Client: The target is a bacterial ASCH domain-containing protein: MNHLVFLEPRAMELEKILSGVKTMIAKEFDPARSNGHSVRPGDRLYFLRNKDECDLRVKATVVRVVPLINCLNEDLSQTLKEMQPKLQLTEEQFDFWSTTKQVLLVEFVSAQKITPIHVASNKITDRSDWIAFEDFSLITE

The starting nanobody is: DVQLQESGGGLVQAGGSLRLSCAASGSISDFLILGWWRQAPGKEREFVARIDSEGRTALADSVKGRFTISIDSAENTLALQMNRLKPEDTAVYYCFAYDYRSYWGQGTQVTVSS

Folding the sequences together gives this model.
Amino acid sequence: MNHLVFLEPRAMELEKILSGVKTMIAKEFDPARSNGHSVRPGDRLYFLRNKDECDLRVKATVVRVVPLINCLNEDLSQTLKEMQPKLQLTEEQFDFWSTTKQVLLVEFVSAQKITPIHVASNKITDRSDWIAFEDFSLITE
Amino acid sequence: DVQLQESGGGLVQAGGSLRLSCAASGSISDFLILGWWRQAPGKEREFVARIDSEGRTALADSVKGRFTISIDSAENTLALQMNRLKPEDTAVYYCFAYDYRSYWGQGTQVTVSS
């Protein structure tokens, strides 16, 4: 399974990923929603700088998924602190995720630049920051 | 394809106890997270308890000290022991399992009368 992941440019996330210091990303997880796409080890991530970006510039491979479901706030904050060397969250991001009840921490390897792949915005109907897709023909012209 | 089936719901007086069970069509030890959610009429589904693959548990503040979540490896079931039940515990209780996909049971009704 492939995933489009729209990054936060104000947090310099794409730059942190390309430098190799950031190897983990947080994802909101809502087990009550019936249509959520699951991420699993072996899946491919394709990063975009932000929601306005139309070119896939970086790919990576998922190696670990850590589900943090309804942890106590203190336990969640402690886990985020332990993972901060990989997460590289800003203070604002840390505060946001430390109050989120259901989170997946997604670790990846082999982040690398690719020749940009143009995404056809008219083929993307989901407005979330994380979009699963099976085949590039579904998102390209 | 995993199927979850809850049992053990029913009508009980306030202060009473119930034990819910959830059977899975596959091995229950294969899941990263197992848990219970509940939904009262007109409300959103809310978290009750979960247990992870290392046996670590978490419970909602509203049930902490009254409910216990456990795995019965011999029976291949997830259990929720509910003690000191209150009328506000009245809901449909859903079994939940996660292995990179989310699975839900059909739910079992728990009704606590005053």

How does it sit?

Consultant: Every structure and outcome here is computed, with no experimental confirmation. Numbering is sequential along each chain, not an antibody scheme.

The binder's Ile33, Trp37, Phe96, Tyr98 and Trp104 cover a nonpolar target patch of Phe29, Pro31, Pro67 and Ile69, while its Arg50 hydrogen-bonds to the Ile69 backbone. In CDR3, Tyr100 rests against target Arg40, Pro41 and Val65, and Arg101 lies near that same Arg40.

Client: Does Leu59Thr help or hurt binding?

Consultant: Neither, by prediction. Neither side chain at this CDR2 position keeps steady contact with the target.

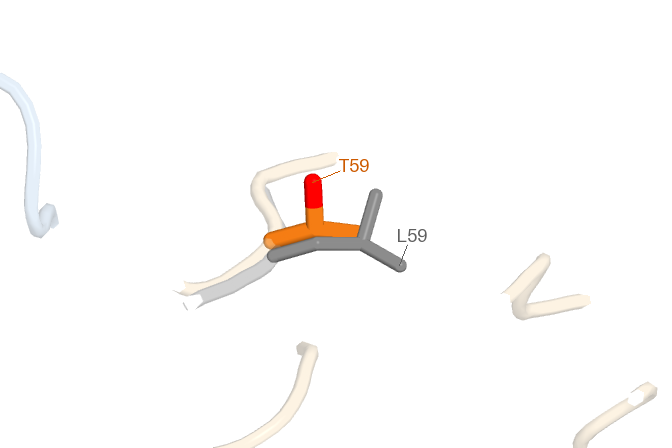
Leu59Thr, with no target residue near enough to draw; close-ups show old side chains gray, new ones orange and target residues blue. Only one of the repeated predictions is pictured each time, with dashes for its possible hydrogen bonds; the text goes by what most predictions agree on, which may be fewer bonds.

Client: Is Arg50Lys + Arg101Asp + Ser102Asn likely to be stickier?

Consultant: No, predicted binding is about unchanged. Lys50 keeps the backbone hydrogen bond, Asp101 bonds to target Ser38 and Arg40, and Asn102 meets target Phe29. These contacts don't explain the lack of gain.

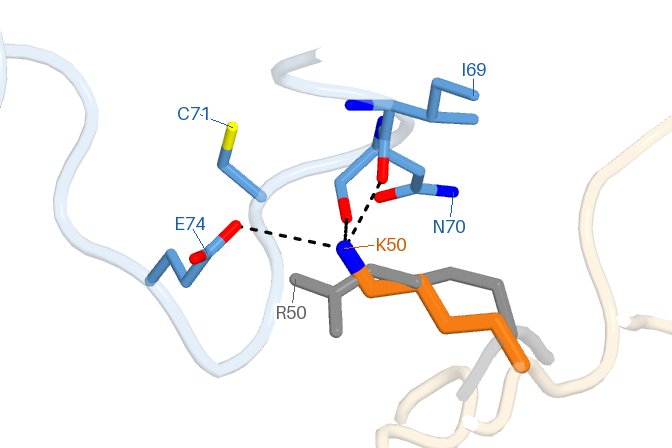
Arg50Lys beside target Ile69, Asn70, Cys71 and Glu74.

Client: Does Ser102Asn alone make a better or worse binder?

Consultant: A comparable one, as modelled. Serine only grazes the target; asparagine settles against its Pro31, but binder Trp104 loses its hydrogen bond to that proline's backbone.

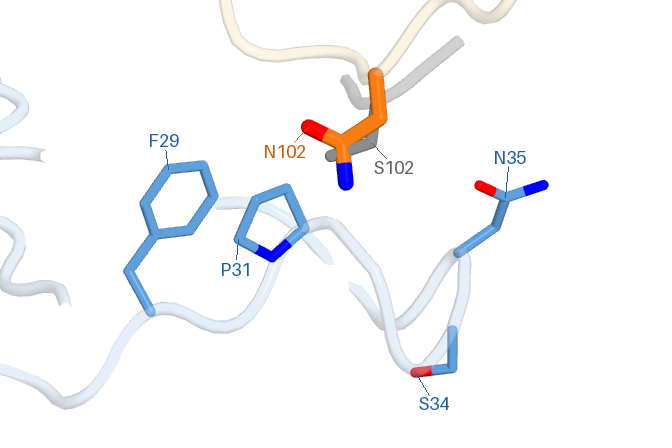
Ser102Asn near target Phe29 and Pro31.

Client: Would Leu59Thr + Arg101Asp + Ser102Asn make the complex more or less stable?

Consultant: More stable, by prediction, so this becomes the best design so far. Asp101 replaces a like-charge encounter with a salt bridge to target Arg40 and hydrogen-bonds to Ser38. Asn102 meets target Pro31, Thr59 brushes Cys71, and binder Phe47 and Arg50 gain contact with target Ile69. Charge pairing plausibly contributes, but Asp101 also appeared without a gain, so the credit belongs to the combination.

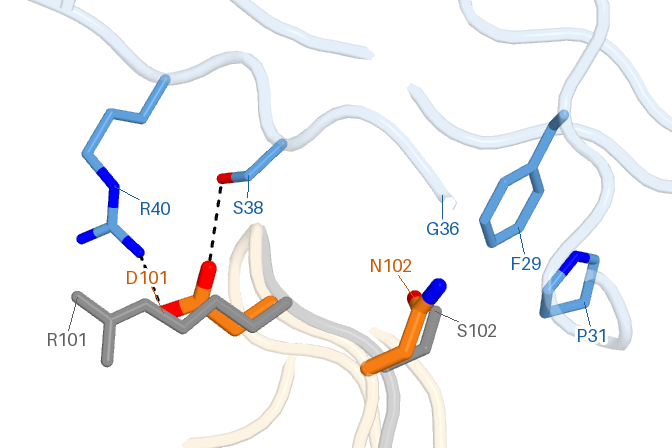
Ser102Asn and Arg101Asp with target Pro31, Ser38 and Arg40.

Client: On that design, does Asp99Glu help or hurt?

Consultant: Neither, in the prediction. Both acids in this CDR3 position merely skim target Arg40, so the extra length finds no salt bridge.

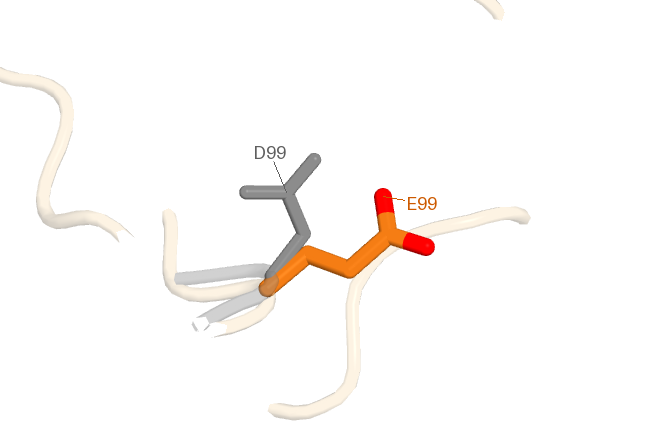
Asp99Glu, with no target residue near enough to draw.

Client: Is Phe96Asn + Asp99Glu + Asp101Gly any stickier?

Consultant: No, it is predicted to be far less sticky. Asn96 gives up the ring's contacts with target Phe29 and Pro31, Gly101 loses the bonds to Ser38 and Arg40, and the binder shifts. Either loss could matter; Asp99Glu was neutral alone.

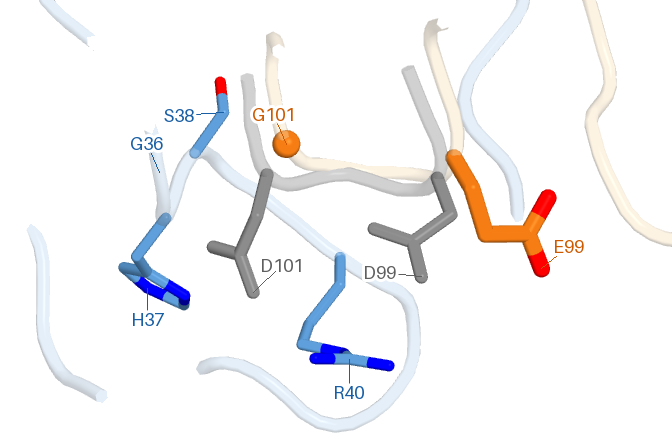
Asp101Gly and Asp99Glu near target His37, Ser38 and Arg40.

Client: Is the binder better or worse with Ala58Leu?

Consultant: Worse, as computed. Leucine presses on target Cys71 and Leu72, where this CDR2 alanine only brushed Cys71, but binder Phe47 and Arg50 lose their packing against target Ile69. The bulk may disturb the neighboring fit.

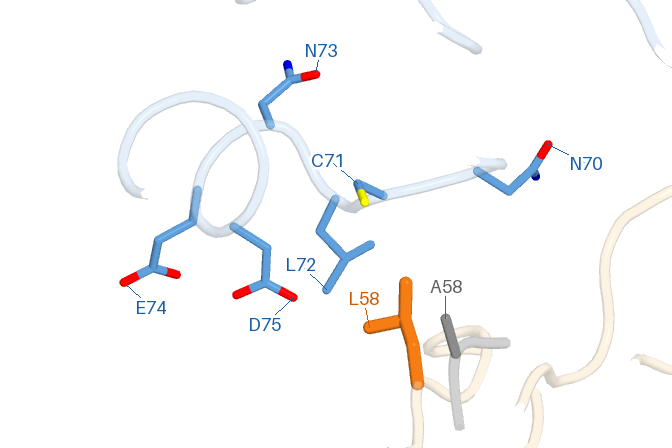
Ala58Leu beside target Cys71 and Leu72.

Client: What would Phe96Val do to the complex's stability?

Consultant: The modelled complex is much less stable. Valine loses target Phe29 and hardly reaches Pro31, and binder Asp101 loses its bond to target Ser38, despite small gains elsewhere. Being hydrophobic seems insufficient here without a ring's reach.

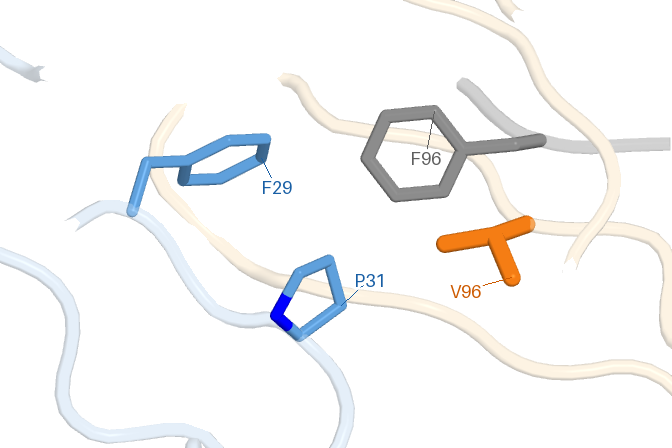
Phe96Val facing target Phe29 and Pro31.

Client: Does Asp99Trp + Tyr100Leu help or hurt?

Consultant: It hurts predicted binding badly, and no reliable pose emerges. Losing the tyrosine ring from target Arg40, Pro41 and Val65 could be responsible, as could the added bulk next door.

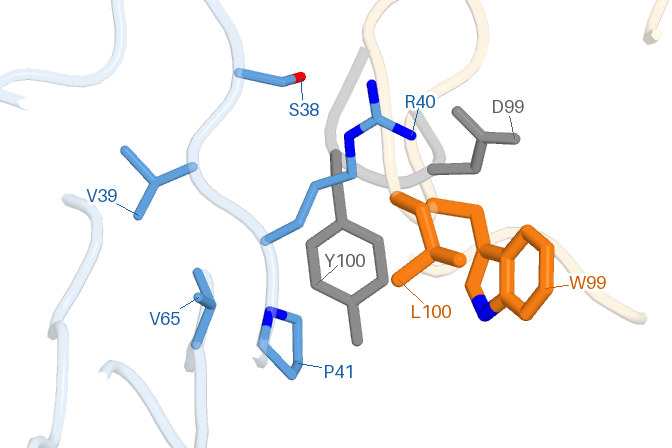
Tyr100Leu and Asp99Trp with target Arg40, Pro41 and Val65.

Client: Would Tyr98Phe + Asp101His + Asn102Phe be stickier?

Consultant: No, it is expected to be much less sticky. Both phenylalanines touch more of the target, including its Phe29 and Ser38, but His101 meets Gly36 and His37 instead of pairing with Arg40. The extra packing may not repay that salt bridge, though no substitution is isolated.

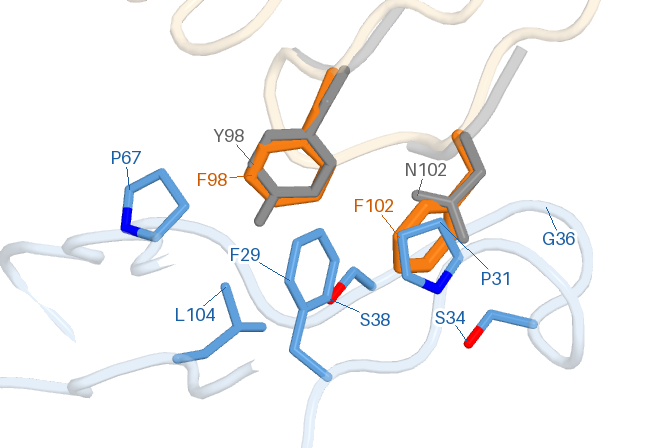
Asn102Phe and Tyr98Phe among target Phe29, Pro31, Ser38 and Pro67.

Client: Does Tyr100Arg + Asp101Ser + Asn102Phe give a better or worse binder?

Consultant: A far worse one by prediction, with no dependable placement. It removes both the ring and the acid that met target Arg40 and introduces a positive charge, plausibly a poor match.

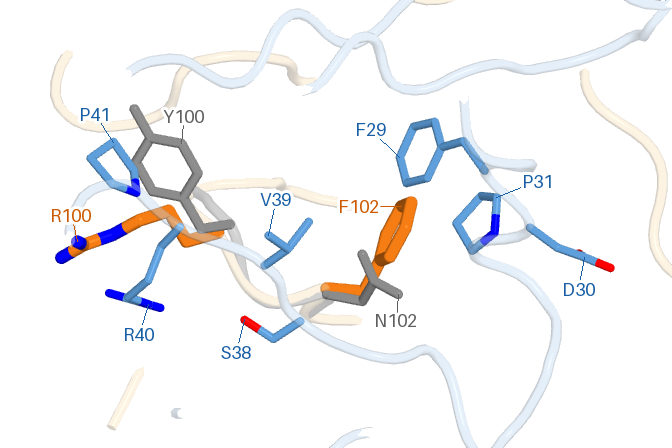
Asn102Phe and Tyr100Arg laid onto the earlier design's pose, near target Phe29, Pro31 and Arg40.

Client: Is the complex more or less stable with Thr59Val + Asp101Glu?

Consultant: About equally stable, as modelled, so the best design so far stands. Glutamate keeps the bonds to target Ser38 and Arg40, suggesting charge matters more than length. Val59, like threonine, only skims the target.

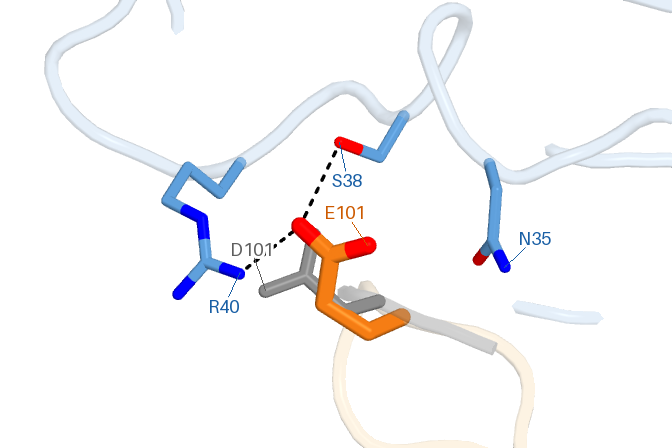
Asp101Glu with target Ser38 and Arg40.

Client: Does Asp30Ser + Phe96Trp help or hurt?

Consultant: It helps predicted binding, and both are carried forward. Trp96 keeps target Phe29 and Pro31 and also reaches Ile69, which binder Arg50 stops packing against. Binder Lys64 gains target Leu72. Position 30, in CDR1, has no steady contact either way, so the larger ring is the likelier cause, though that is an inference.

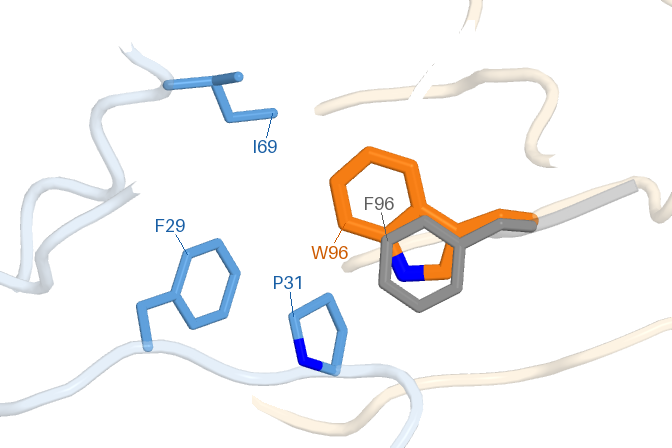
Phe96Trp against target Phe29, Pro31 and Ile69.

Client: Is Tyr98Trp + Tyr100Asp likely to add stickiness?

Consultant: No, predicted binding falls sharply, leaving no trustworthy pose. Tyr98 lay on target Phe29 and Pro67, and Tyr100 on Arg40, Pro41 and Val65. Tryptophan may be too large, or aspartate too small and polar; the pair can't tell us which.

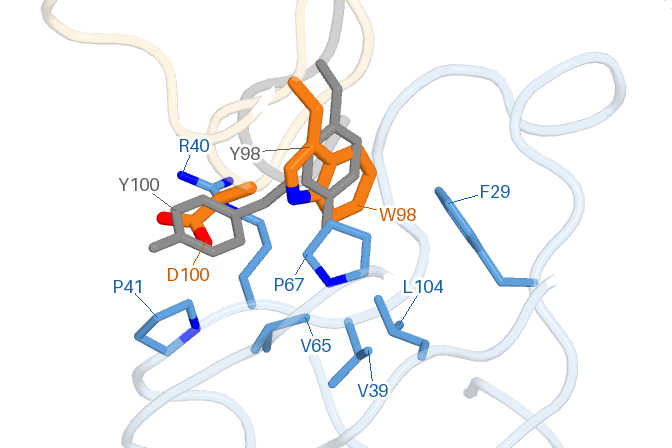
Tyr100Asp and Tyr98Trp near target Phe29, Arg40, Pro41 and Pro67.

Client: Is Ile33Pro a better or worse binder?

Consultant: Worse, by prediction. This CDR1 position still contacts target Pro67, but binder Arg50 loses its salt bridge to target Glu74, and binder Asp61 and Lys64 let go of target Leu72. Proline's constrained backbone may alter how the binder sits.

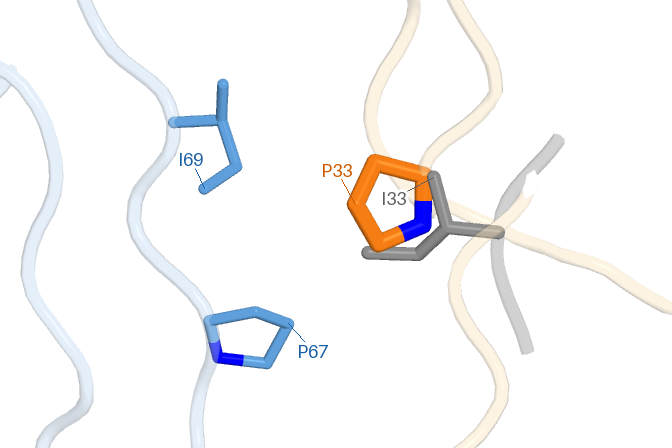
Ile33Pro beside target Pro67 and Ile69.

Client: Would Arg50Lys alone make the complex more or less stable?

Consultant: More stable, as computed, making this the best design so far. The CDR2 lysine keeps the salt bridge to target Glu74. Binder Trp37 gains target Ile69, while binder Asp61 loses a hydrogen bond to target Leu72. The slimmer side chain may fit better, but it was part of a neutral variant earlier, so context seems to matter.

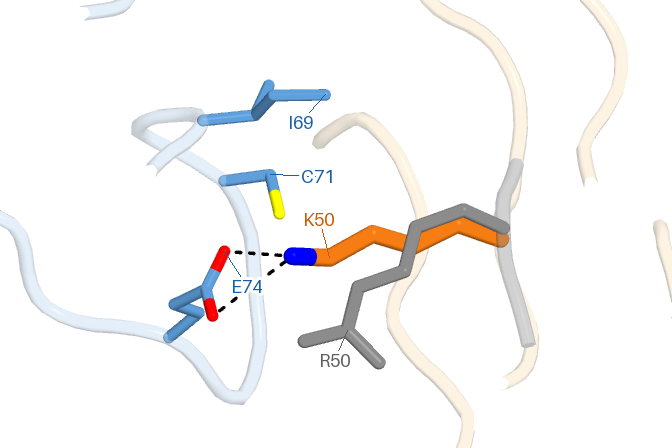
Arg50Lys with target Ile69, Cys71 and Glu74.

Client: Does Tyr98Asn help or hurt?

Consultant: It hurts predicted binding greatly. Asparagine loses target Pro67 and scarcely reaches Phe29, and binder Trp37 leaves target Ile69. A small polar group apparently cannot cover this nonpolar surface.

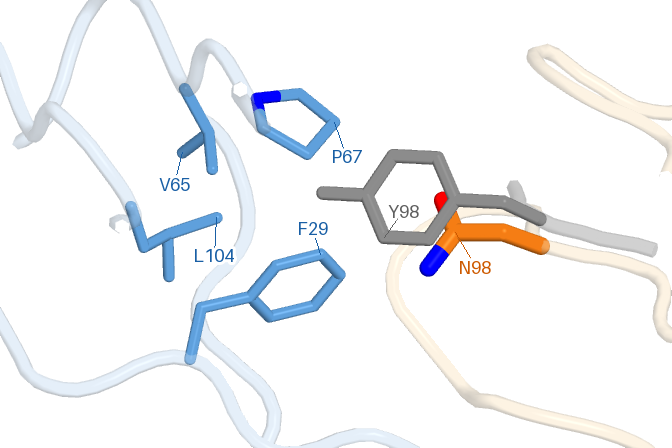
Tyr98Asn near target Phe29 and Pro67.

Client: Is Ala58Tyr likely to be stickier?

Consultant: No, it is modelled as less sticky. Alanine lightly touches target Cys71, Leu72 and Asn73; tyrosine only grazes Asp75. Binder Lys50 loses its salt bridge, and binder Trp37 and Lys64 lose packing. As with leucine, bulk here seems disruptive.

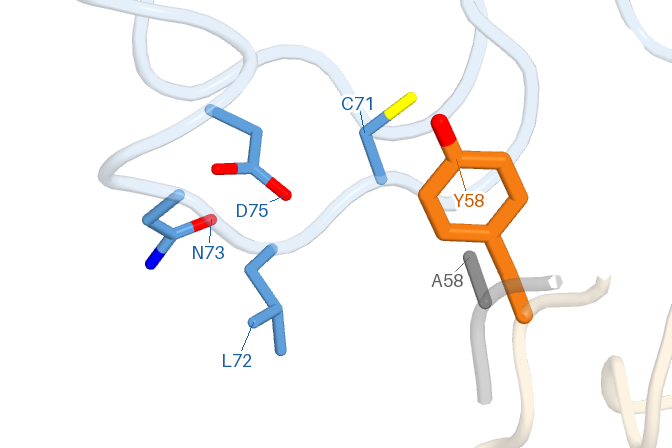
Ala58Tyr beside target Cys71, Leu72, Asn73 and Asp75.

Client: Which design is best overall?

Consultant: The one carrying Asp30Ser + Arg50Lys + Leu59Thr + Phe96Trp + Arg101Asp + Ser102Asn. It is predicted to bind far better than the start, with a confidently modelled interface.

Its sequence is: DVQLQESGGGLVQAGGSLRLSCAASGSISSFLILGWWRQAPGKEREFVAKIDSEGRTATADSVKGRFTISIDSAENTLALQMNRLKPEDTAVYYCWAYDYDNYWGQGTQVTVSS

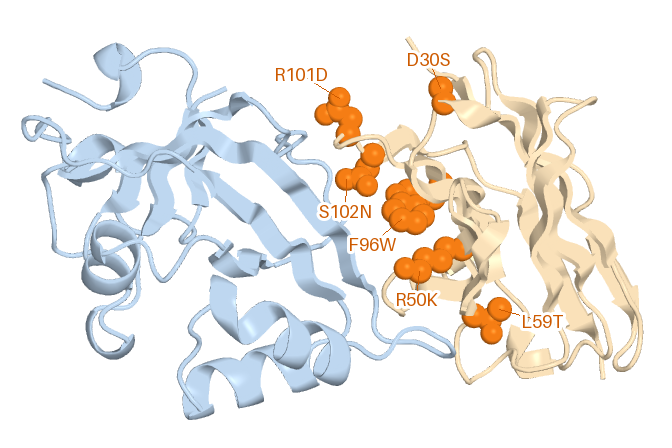
The final complex, target pale blue and binder pale orange, with side chains that differ from the start as orange spheres.

Client: What does this target want from a binder?

Consultant: The predictions favor aromatic rings over its Phe29, Pro31, Pro67 and Ile69: a large one at binder position 96 and tyrosine at 98, supported by Ile33 and the framework's Trp37, Phe47 and Trp104. Around target Arg40, they favor tyrosine at 100 and either acid at 101, although those positions only changed alongside others. Opposite target Glu74 they favor a positive residue at 50, with lysine ahead in the final setting.

They disfavor small side chains at 96 or 98, bulk at 58 and proline at 33. Extra contacts alone are a poor guide, since several variants gain them while losing predicted binding.